# Editing a nanobody against an actinomycete flavin reductase

The starting design is a 115-residue nanobody that sits across strands and loops of a flavin reductase family protein from Actinomycetes. Every structure here is computed, and every effect on binding is a prediction rather than a measurement.

Target sequence: MTVVRPIIDPALLRSVAGRFPTGVTVITTTTSTGPAGFTCQSFTSLSLDPPLIAFNVSRSSDTWPLVREAGTFCVNVLAADQQDTASAFARRHTDRFAGIPYSCLLGNGSPRLSGATAWLEATVDGTYAGGDHLIVIGRVTAAIAGEREEALLFHRGAYGSTGSEAEGLRRAG

Starting nanobody: EVQLVESGGGLVQAGESLRLSCAASGSNFRIYMAGWYRQPPGKQREGVAAITEVGTTIYAESVKGRFAISKANAKNTVYLQMNSLRPEDTAVYYCKVVSKSGAYWGQGTQVTVSS

The two are predicted to dock like this:
């Protein structure tokens, strides 16, 4: 009898799963040493009553422990023209906030990044194991629509946006 | 389930000080953030100062160096020390507390600074 190896390798999984398009968010918080944040494409709404959201974060994240300690965070739903912001918060070992306008006084103390299409402020409600990631549940304490209506998308390893008529293939789906 | 009791408002002359207090009570809750907001006459409510659970303080530019926010965790009380008051600081001041279940606002306390 031959032992069957698992056949799902990480590169294949990432490639196939990436065919599902997502929005792009930046999760921000205020730490004892300043603002912190990271780019997150796994954001989802979870419950209307109670108002819950979720996202997945790597167990190796340098930023998640800071969000956990703070207990509060903001989900910044990025607008179509915020690809550079998404890239900035995905890089390691840099000042991610350099040149990016934000305010900490509008809500729960977490940075609201200017120009986002929406902001969801939340407290950490719980975490659950998910292999090499954690599933983080947040309880929403404020939900705000921004003035920018079009959103940044991530699809097949590339950025796109909603409402792009010049790229008709995206509208066909 | 969360009750906020604000105190310390009143009428003062320019250059004087006031200390606002906001005591939070309720069954077994944790305060993640507390702050003070104000609504000047005829204007929108604006943020004044906030303090996070880890003790980080945040101030509006117009009050930096004059106002100080602090908390007493054992009493679930947040304070706003307002020094060198100016007529433009005249407003209704509101306490805000963020807990796990949501954000809660106080009733507001009037601060009036005469010239």
């Amino acid at each position: 009898m031959t032992v069957v190896r698992p056949i799902i390798d990480p590169a294949l999984l990432r490639s196939v799963a990436g065919r599902f398009p997502t929005g792009v968010t930046v999760i921000t918080t205020t730490t004892s040493t300043g603002p912190a944040g990271f780019t997150c494409q796994s954001f989802t709404s979870l419950s209307l009553d109670p108002p819950l959201i979720a996202f997945n974060v790597s167990r190796s994240s340098d930023t998640w422990p800071l969000v956990r300690e703070a207990g509060t965070f903001c989900v910044n739903v990025l607008a179509a023209d915020q690809q550079d912001t998404a890239s900035a918060f995905a890089r390691r070992h840099t000042d991610r906030f350099a040149g990016i306008p934000y305010s900490c006084l509008l809500g729960n103390g977490s940075p609201r990044l200017s120009g986002a299409t929406a902001w969801l402020e939340a407290t950490v409600d719980g975490t659950y194991a998910g292999g090499d990631h954690l599933i983080v549940i947040g309880r929403v304490t404020a939900a705000i629509a921004g003035e920018r209506e079009e959103a940044l998308l991530f699809h097949r390893g590339a950025y796109g946006s909603t409402g792009s008529e010049a790229e008709g293939l995206r509208r066909a789906g | 389930e969360v009750q906020l009791v604000e105190s310390g408002g009143g009428l003062v002359q320019a250059g004087e000080s006031l200390r606002l207090s906001c005591a939070a009570s309720g069954s077994n809750f944790r305060i993640y953030m507390a702050g003070w907001y104000r609504q000047p006459p005829g204007k929108q409510r604006e943020g004044v100062a906030a303090i996070t659970e880890v003790g980080t303080t945040i101030y509006a530019e117009s009050v930096k160096g004059r106002f100080a926010i602090s908390k007493a965790n054992a009493k679930n009380t947040v304070y706003l020390q307002m020094n060198s008051l100016r007529p433009e600081d005249t407003a209704v001041y509101y306490c805000k507390v963020v807990s796990k279940s949501g954000a809660y606002w106080g009733q507001g306390t009037q601060v009036t600074v005469s010239s």

Numbering runs sequentially along each chain, not by an antibody scheme. The binder's CDR1 rests on the target's G71, T72, T123 and N108. CDR2 lies along target residues 30 to 32 and also reaches E69, C104, L105 and G109. The binder's Y37, in the framework, and K96, in CDR3, hydrogen-bond to the backbone of target G107, while its V98 packs against target N108 and its K100 pairs with target D125. Each mutant is built on and compared with the baseline, the best design so far.

## Y to D at position 32, E to D at 53, K to L at 100

The binder's Y32 lies against target G71, T72 and T123, E53 grazes target E69 and A70, and K100 makes the salt bridge to target D125. The mutant underperforms badly in silico, with no reliable pose. Losing the ring or the positive charge could each explain it.

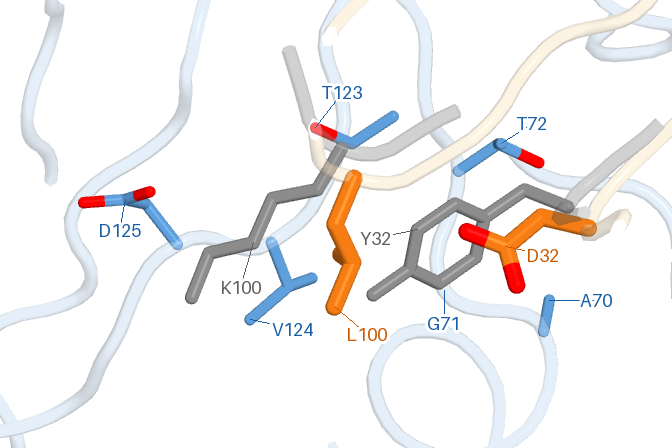
Y to D at position 32 and K to L at 100, overlaid on the baseline pose near target T72, T123 and D125, with old side chains gray, new ones orange and target residues blue. Here and below, any dashes link polar atoms that lie close in one sampled model; a bond that most other predictions lack is treated as absent in the text.

## R to S at position 30, T to Q at 56, S to G at 101

The binder's R30 and S101 only brush target E69 and R139, respectively, while T56 packs against target T30 and hydrogen-bonds to the T31 backbone. These edits are predicted to be strongly deleterious, and the nanobody's placement becomes uncertain. T56 has the most contact to lose, though its edit is not isolated.

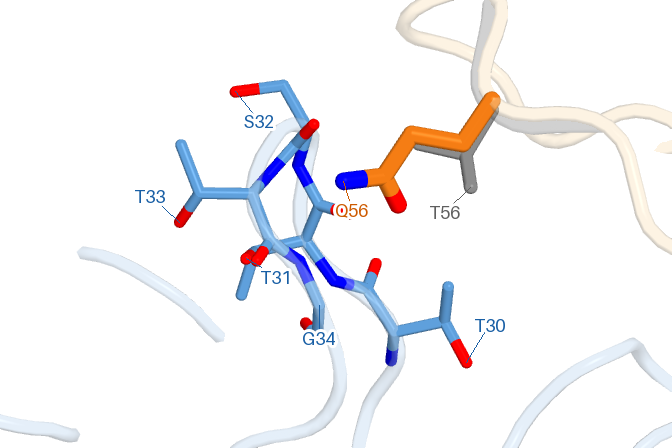
T to Q at position 56, overlaid on the baseline pose beside target T30, T31 and S32.

## M to Y at position 33, S to Q at 99, K to L at 100

The binder's M33 rests on target N108, S99 skims target T123 and T141, and K100 pairs with target D125. In the prediction this mutant comes out far behind, without a dependable binding mode. Leucine cannot form the salt bridge, so the result says little about the other two edits.

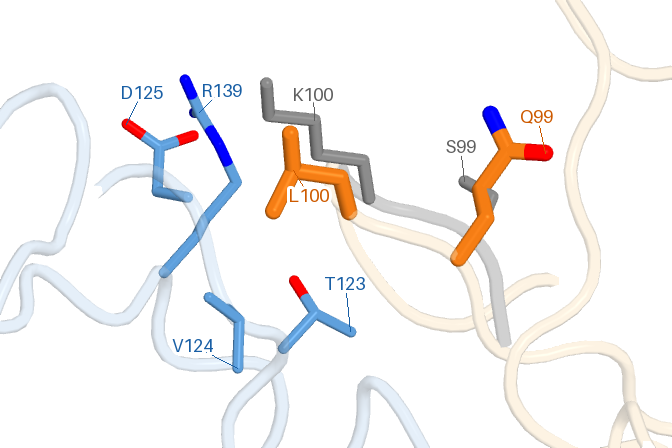
K to L at position 100 and S to Q at 99, overlaid on the baseline pose near target T123, D125 and R139.

## K to R at position 100, S to N at 101

Both edits fall in CDR3, where K100 pairs with target D125 and S101 just reaches target R139. The mutant outperforms in silico and becomes the baseline. R100 keeps the salt bridge, despite lying near the like charge of target R139, and N101 still only grazes that arginine. The broad guanidinium group may suit the carboxylate better, but either edit could supply the gain.

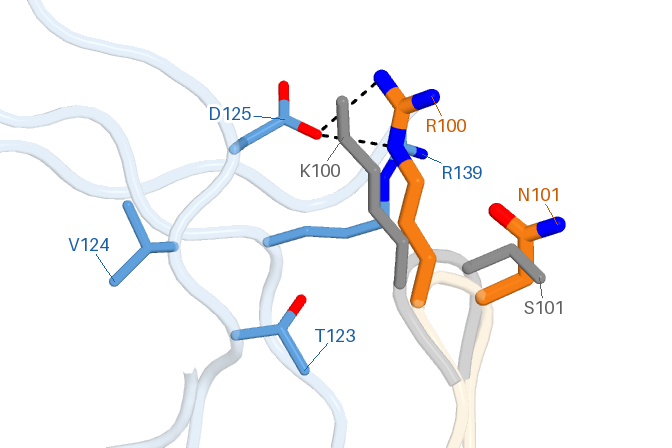
K to R at position 100 and S to N at 101, with target T123, D125 and R139.

## M to N at position 33, T to N at 52, T to K at 56

The binder's M33 sits on target N108, T52 lightly touches target T30, and T56 holds target T30 and T31. The combination is predicted to be highly deleterious and yields no trustworthy pose. Polar amides may pack poorly here, and lysine is unlikely to reproduce threonine's short-range hydrogen bond.

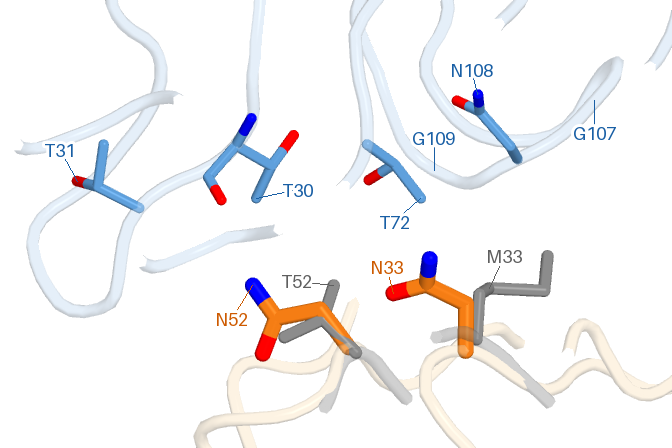
M to N at position 33 and T to N at 52, overlaid on the baseline pose near target T30 and N108.

## I to M at position 58

The binder's I58, in CDR2, nestles against target C104, L105 and G109. With methionine there, the design comes out far behind in the prediction and has no convincing pose. Both residues are hydrophobic, so the patch probably depends on isoleucine's branched, less flexible shape.

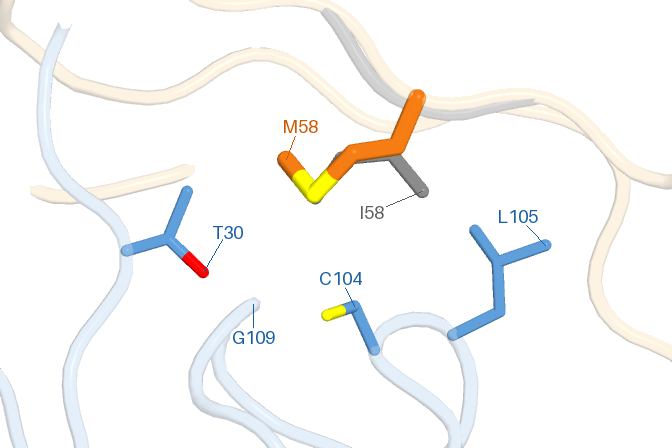
I to M at position 58, overlaid on the baseline pose against target C104, L105 and G109.

## E to D at position 53, V to T at 54

In CDR2, E53 grazes target A70 and V54 packs against target S32 and E69. This mutant underperforms by a wide margin in silico, and its pose is unresolved. Threonine puts a hydroxyl in place of a packing methyl, and aspartate draws the charge closer to the loop's backbone; either might disturb the fit.

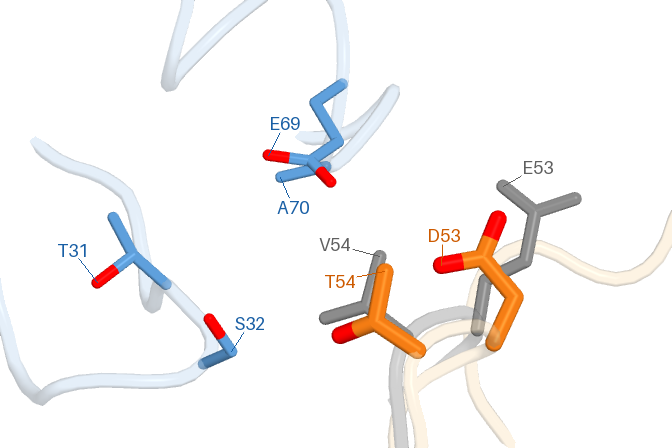
V to T at position 54 and E to D at 53, overlaid on the baseline pose near target S32, E69 and A70.

## T to R at position 56, R to Y at 100

The binder's T56 bonds to the target's T31 backbone, and R100 bridges to target D125. Replacing both is predicted to be severely deleterious, leaving no credible pose. Two polar anchors on separate loops are probably lost at once.

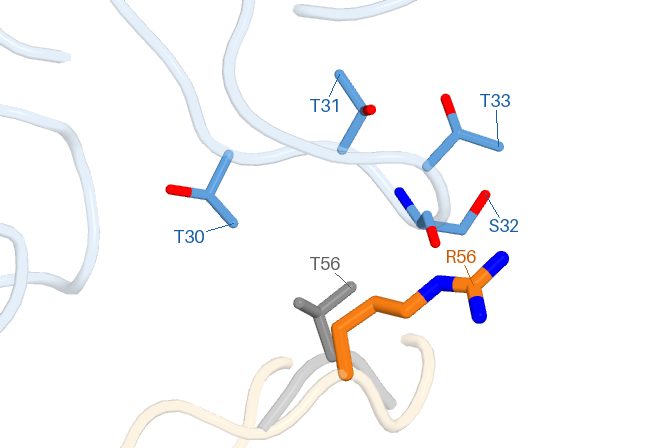
T to R at position 56, overlaid on the baseline pose beside target T30, T31 and S32.

## T to Y at position 52, I to P at 58, N to G at 101

The binder's T52 and N101 make slight contact with target T30 and R139, respectively, and I58 covers target C104, L105 and G109. The prediction puts this mutant far behind, with no firm placement. Tyrosine may be too bulky, and proline may distort the strand leaving CDR2.

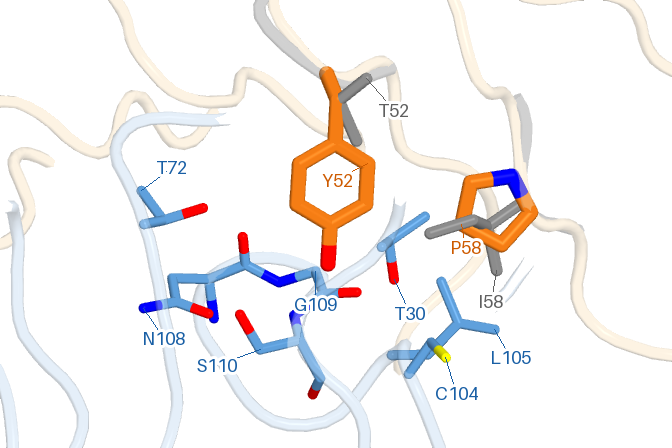
T to Y at position 52 and I to P at 58, overlaid on the baseline pose near target T30, C104 and L105.

## Y to T at position 32

The ring of the binder's Y32 spans target G71, T72 and T123. This single edit underperforms heavily in silico, and no pose can be trusted. Threonine keeps a hydroxyl but is probably too short to cover the flat surface that glycine leaves open.

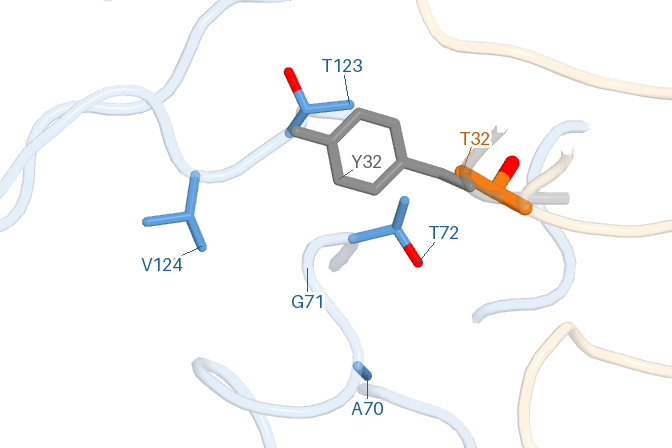
Y to T at position 32, with target G71, T72 and T123.

## R to H at position 100

The binder's R100 pairs with target D125, close to target R139. Histidine is predicted to be strongly deleterious and gives no settled pose. It is shorter and mostly uncharged at neutral pH, which suggests that the salt bridge matters more than relief from the nearby like charge.

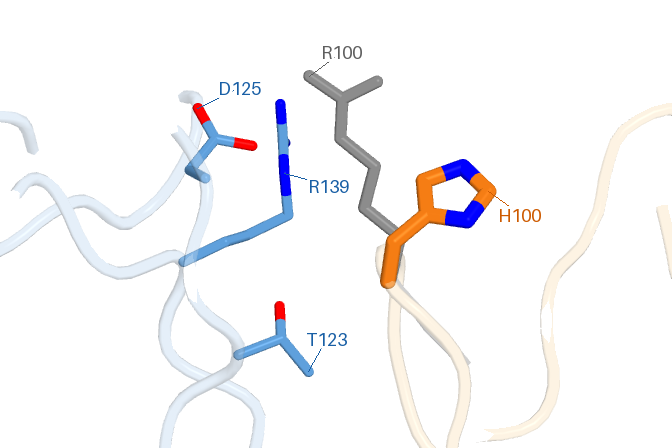
R to H at position 100, overlaid on the baseline pose near target D125 and R139.

## M to N at position 33, I to V at 58, N to E at 101

The binder's M33 packs against target N108, I58 meets target C104, L105 and G109, and N101 brushes target R139. The mutant comes out far behind in the prediction, its pose in doubt. Two hydrophobic side chains shrink together, and any attraction between glutamate and target R139 apparently cannot compensate.

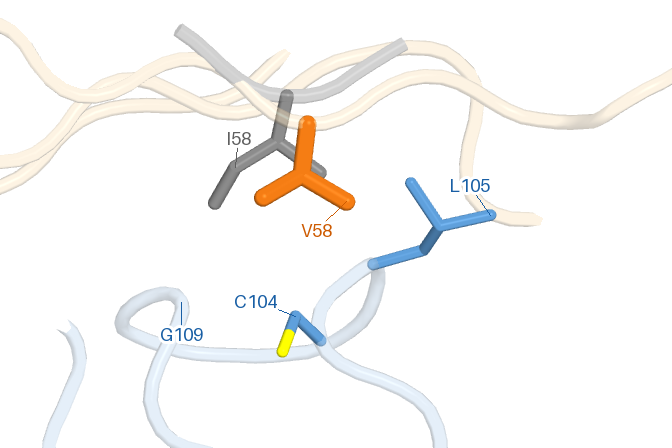
I to V at position 58, with target C104, L105 and G109.

## F to L at position 29, Y to N at 32, I to F at 58

The binder's F29 has no lasting target contact, whereas Y32 covers target G71, T72 and T123 and I58 lies against target C104, L105 and G109. In silico the mutant underperforms sharply, with no reliable pose. That fits the single edits at 32 and 58, and leaves the effect at 29 unknown.

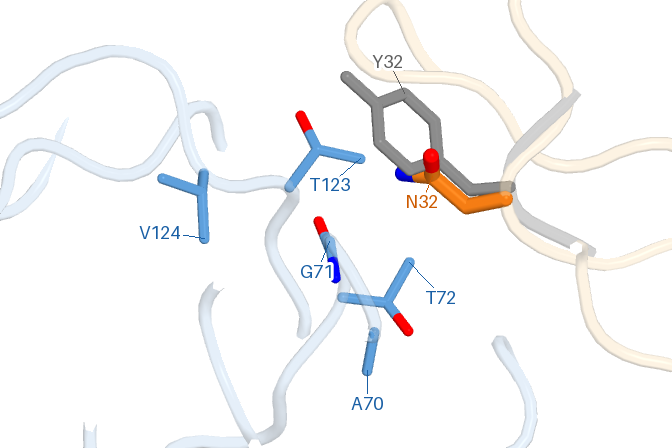
Y to N at position 32, overlaid on the baseline pose near target G71, T72 and T123.

## E to R at position 53

The binder's E53 makes only glancing contact with target A70. Reversing its charge is predicted to be strongly beneficial, and this mutant becomes the baseline. R53 packs against target A70. Across the interface, the binder's R100 gains a hydrogen bond to the target's D125 backbone and no longer crowds R139. Removing an acid near target E69 plausibly helps, consistent with aspartate appearing here only in underperforming mutants, although R53 makes no salt bridge.

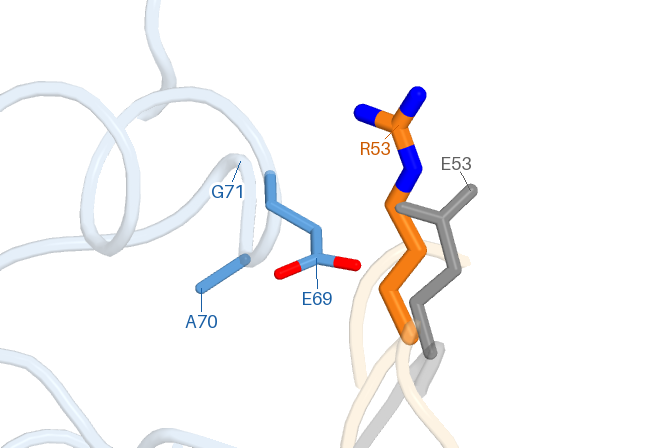
E to R at position 53, with target E69, A70 and G71.

## M to F at position 33, T to V at 52, S to D at 99

The binder's M33 rests on target N108, T52 now packs against target T30, and S99 skims target T123 and T141. This mutant comes out ahead in the prediction, and all three edits carry forward. F33 spreads over target G107, N108 and G109, V52 touches both T30 and G109, and D99 merely grazes T123. Better nonpolar coverage of the target's glycine-rich loop is the likely reason, though no edit is isolated. The gain comes despite the binder's I58 losing target G109, V98 loosening from target N108, and N101 giving up a hydrogen bond it had acquired to target R139.

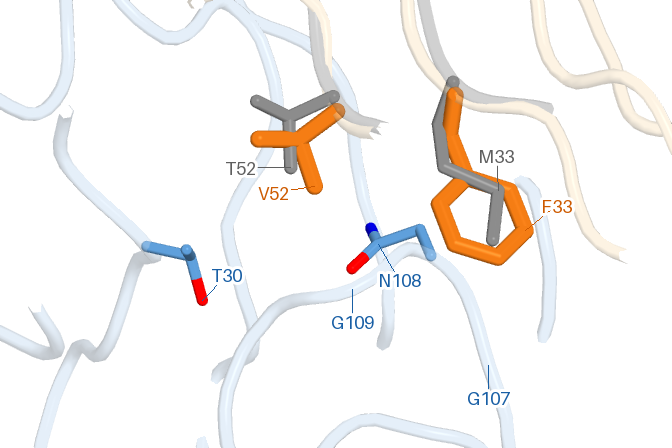
M to F at position 33 and T to V at 52, with target T30, G107, N108 and G109.

## G to N at position 102

The binder's G102, in CDR3, just reaches target T141. The edit is predicted to be neutral, so the baseline stays. N102 brushes target R139 and T141, the binder's N101 packs against and hydrogen-bonds to R139, and I58 regains target G109. These added contacts bring no clear benefit, perhaps because they lie at the rim.

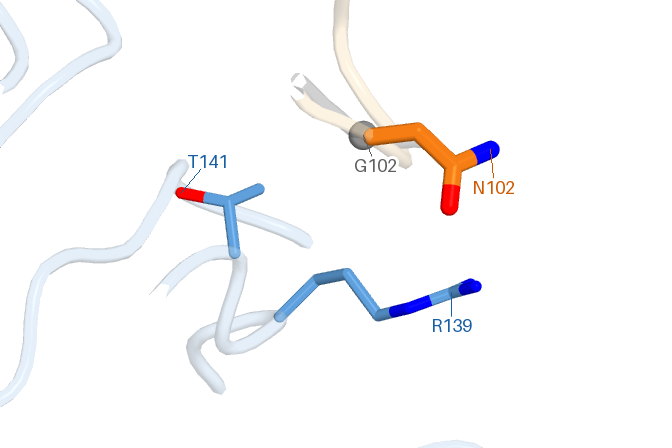
G to N at position 102, with target R139 and T141.

## I to T at position 58, V to A at 98, G to L at 102

The binder's I58 packs against target C104 and L105, V98 lightly touches target N108, T123 and T141, and G102 grazes T141. The mutant underperforms markedly in silico and is not kept. It does have a pose: T58 retains both partners, A98 loses steady contact, and L102 still only skims T141. The binder's F33 shifts off target G107 and G109 toward T72, and R53 loses its packing on target A70. Smaller side chains at 58 and 98 may let the interface slip, which new contacts from R100 to the target's V124 backbone and from N101 to target R139 do not offset.

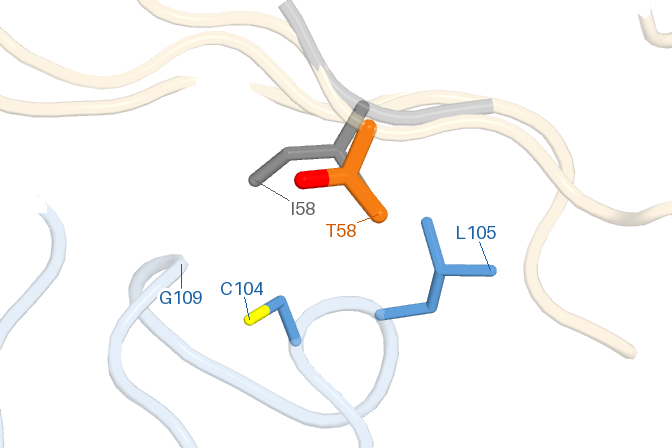
I to T at position 58, with target C104, L105 and G109.

## The final design and what the target favors

The best design carries M to F at position 33, T to V at 52, E to R at 53, S to D at 99, K to R at 100 and S to N at 101. It comes out far ahead of the start in the prediction, with a confidently modelled interface.

Final nanobody: EVQLVESGGGLVQAGESLRLSCAASGSNFRIYFAGWYRQPPGKQREGVAAIVRVGTTIYAESVKGRFAISKANAKNTVYLQMNSLRPEDTAVYYCKVVDRNGAYWGQGTQVTVSS

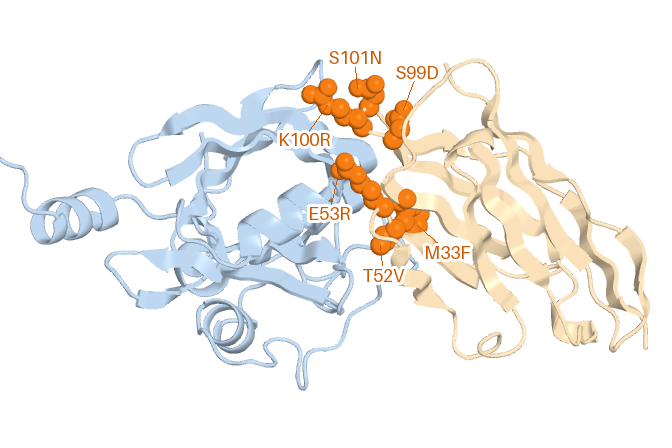
The final complex, with the target pale blue, the binder pale orange and the side chains that differ from the start as orange spheres.

The predictions favor a long, positive side chain at binder position 100 to pair with target D125; in the final design R100 also hydrogen-bonds to target T123 and the D125 backbone. They favor tyrosine at 32 over target G71, T72 and T123, isoleucine at 58 against target C104 and L105, and arginine rather than an acid at 53, beside target E69 and A70. Single edits support each of these.

With less certainty, they favor phenylalanine at 33 over target G107 to G109, valine at 52 and 54, and threonine at 56 against target T30 and T31. The binder's Y37 and K96 hold the backbone of the target's loop around G107 but are never varied.

The edits to avoid, on these predictions, are shrinking the ring at 32, removing the charge at 100, reshaping 58 even conservatively, and probably lengthening 56. Extra contact around target R139 and T141 shows no clear predicted reward.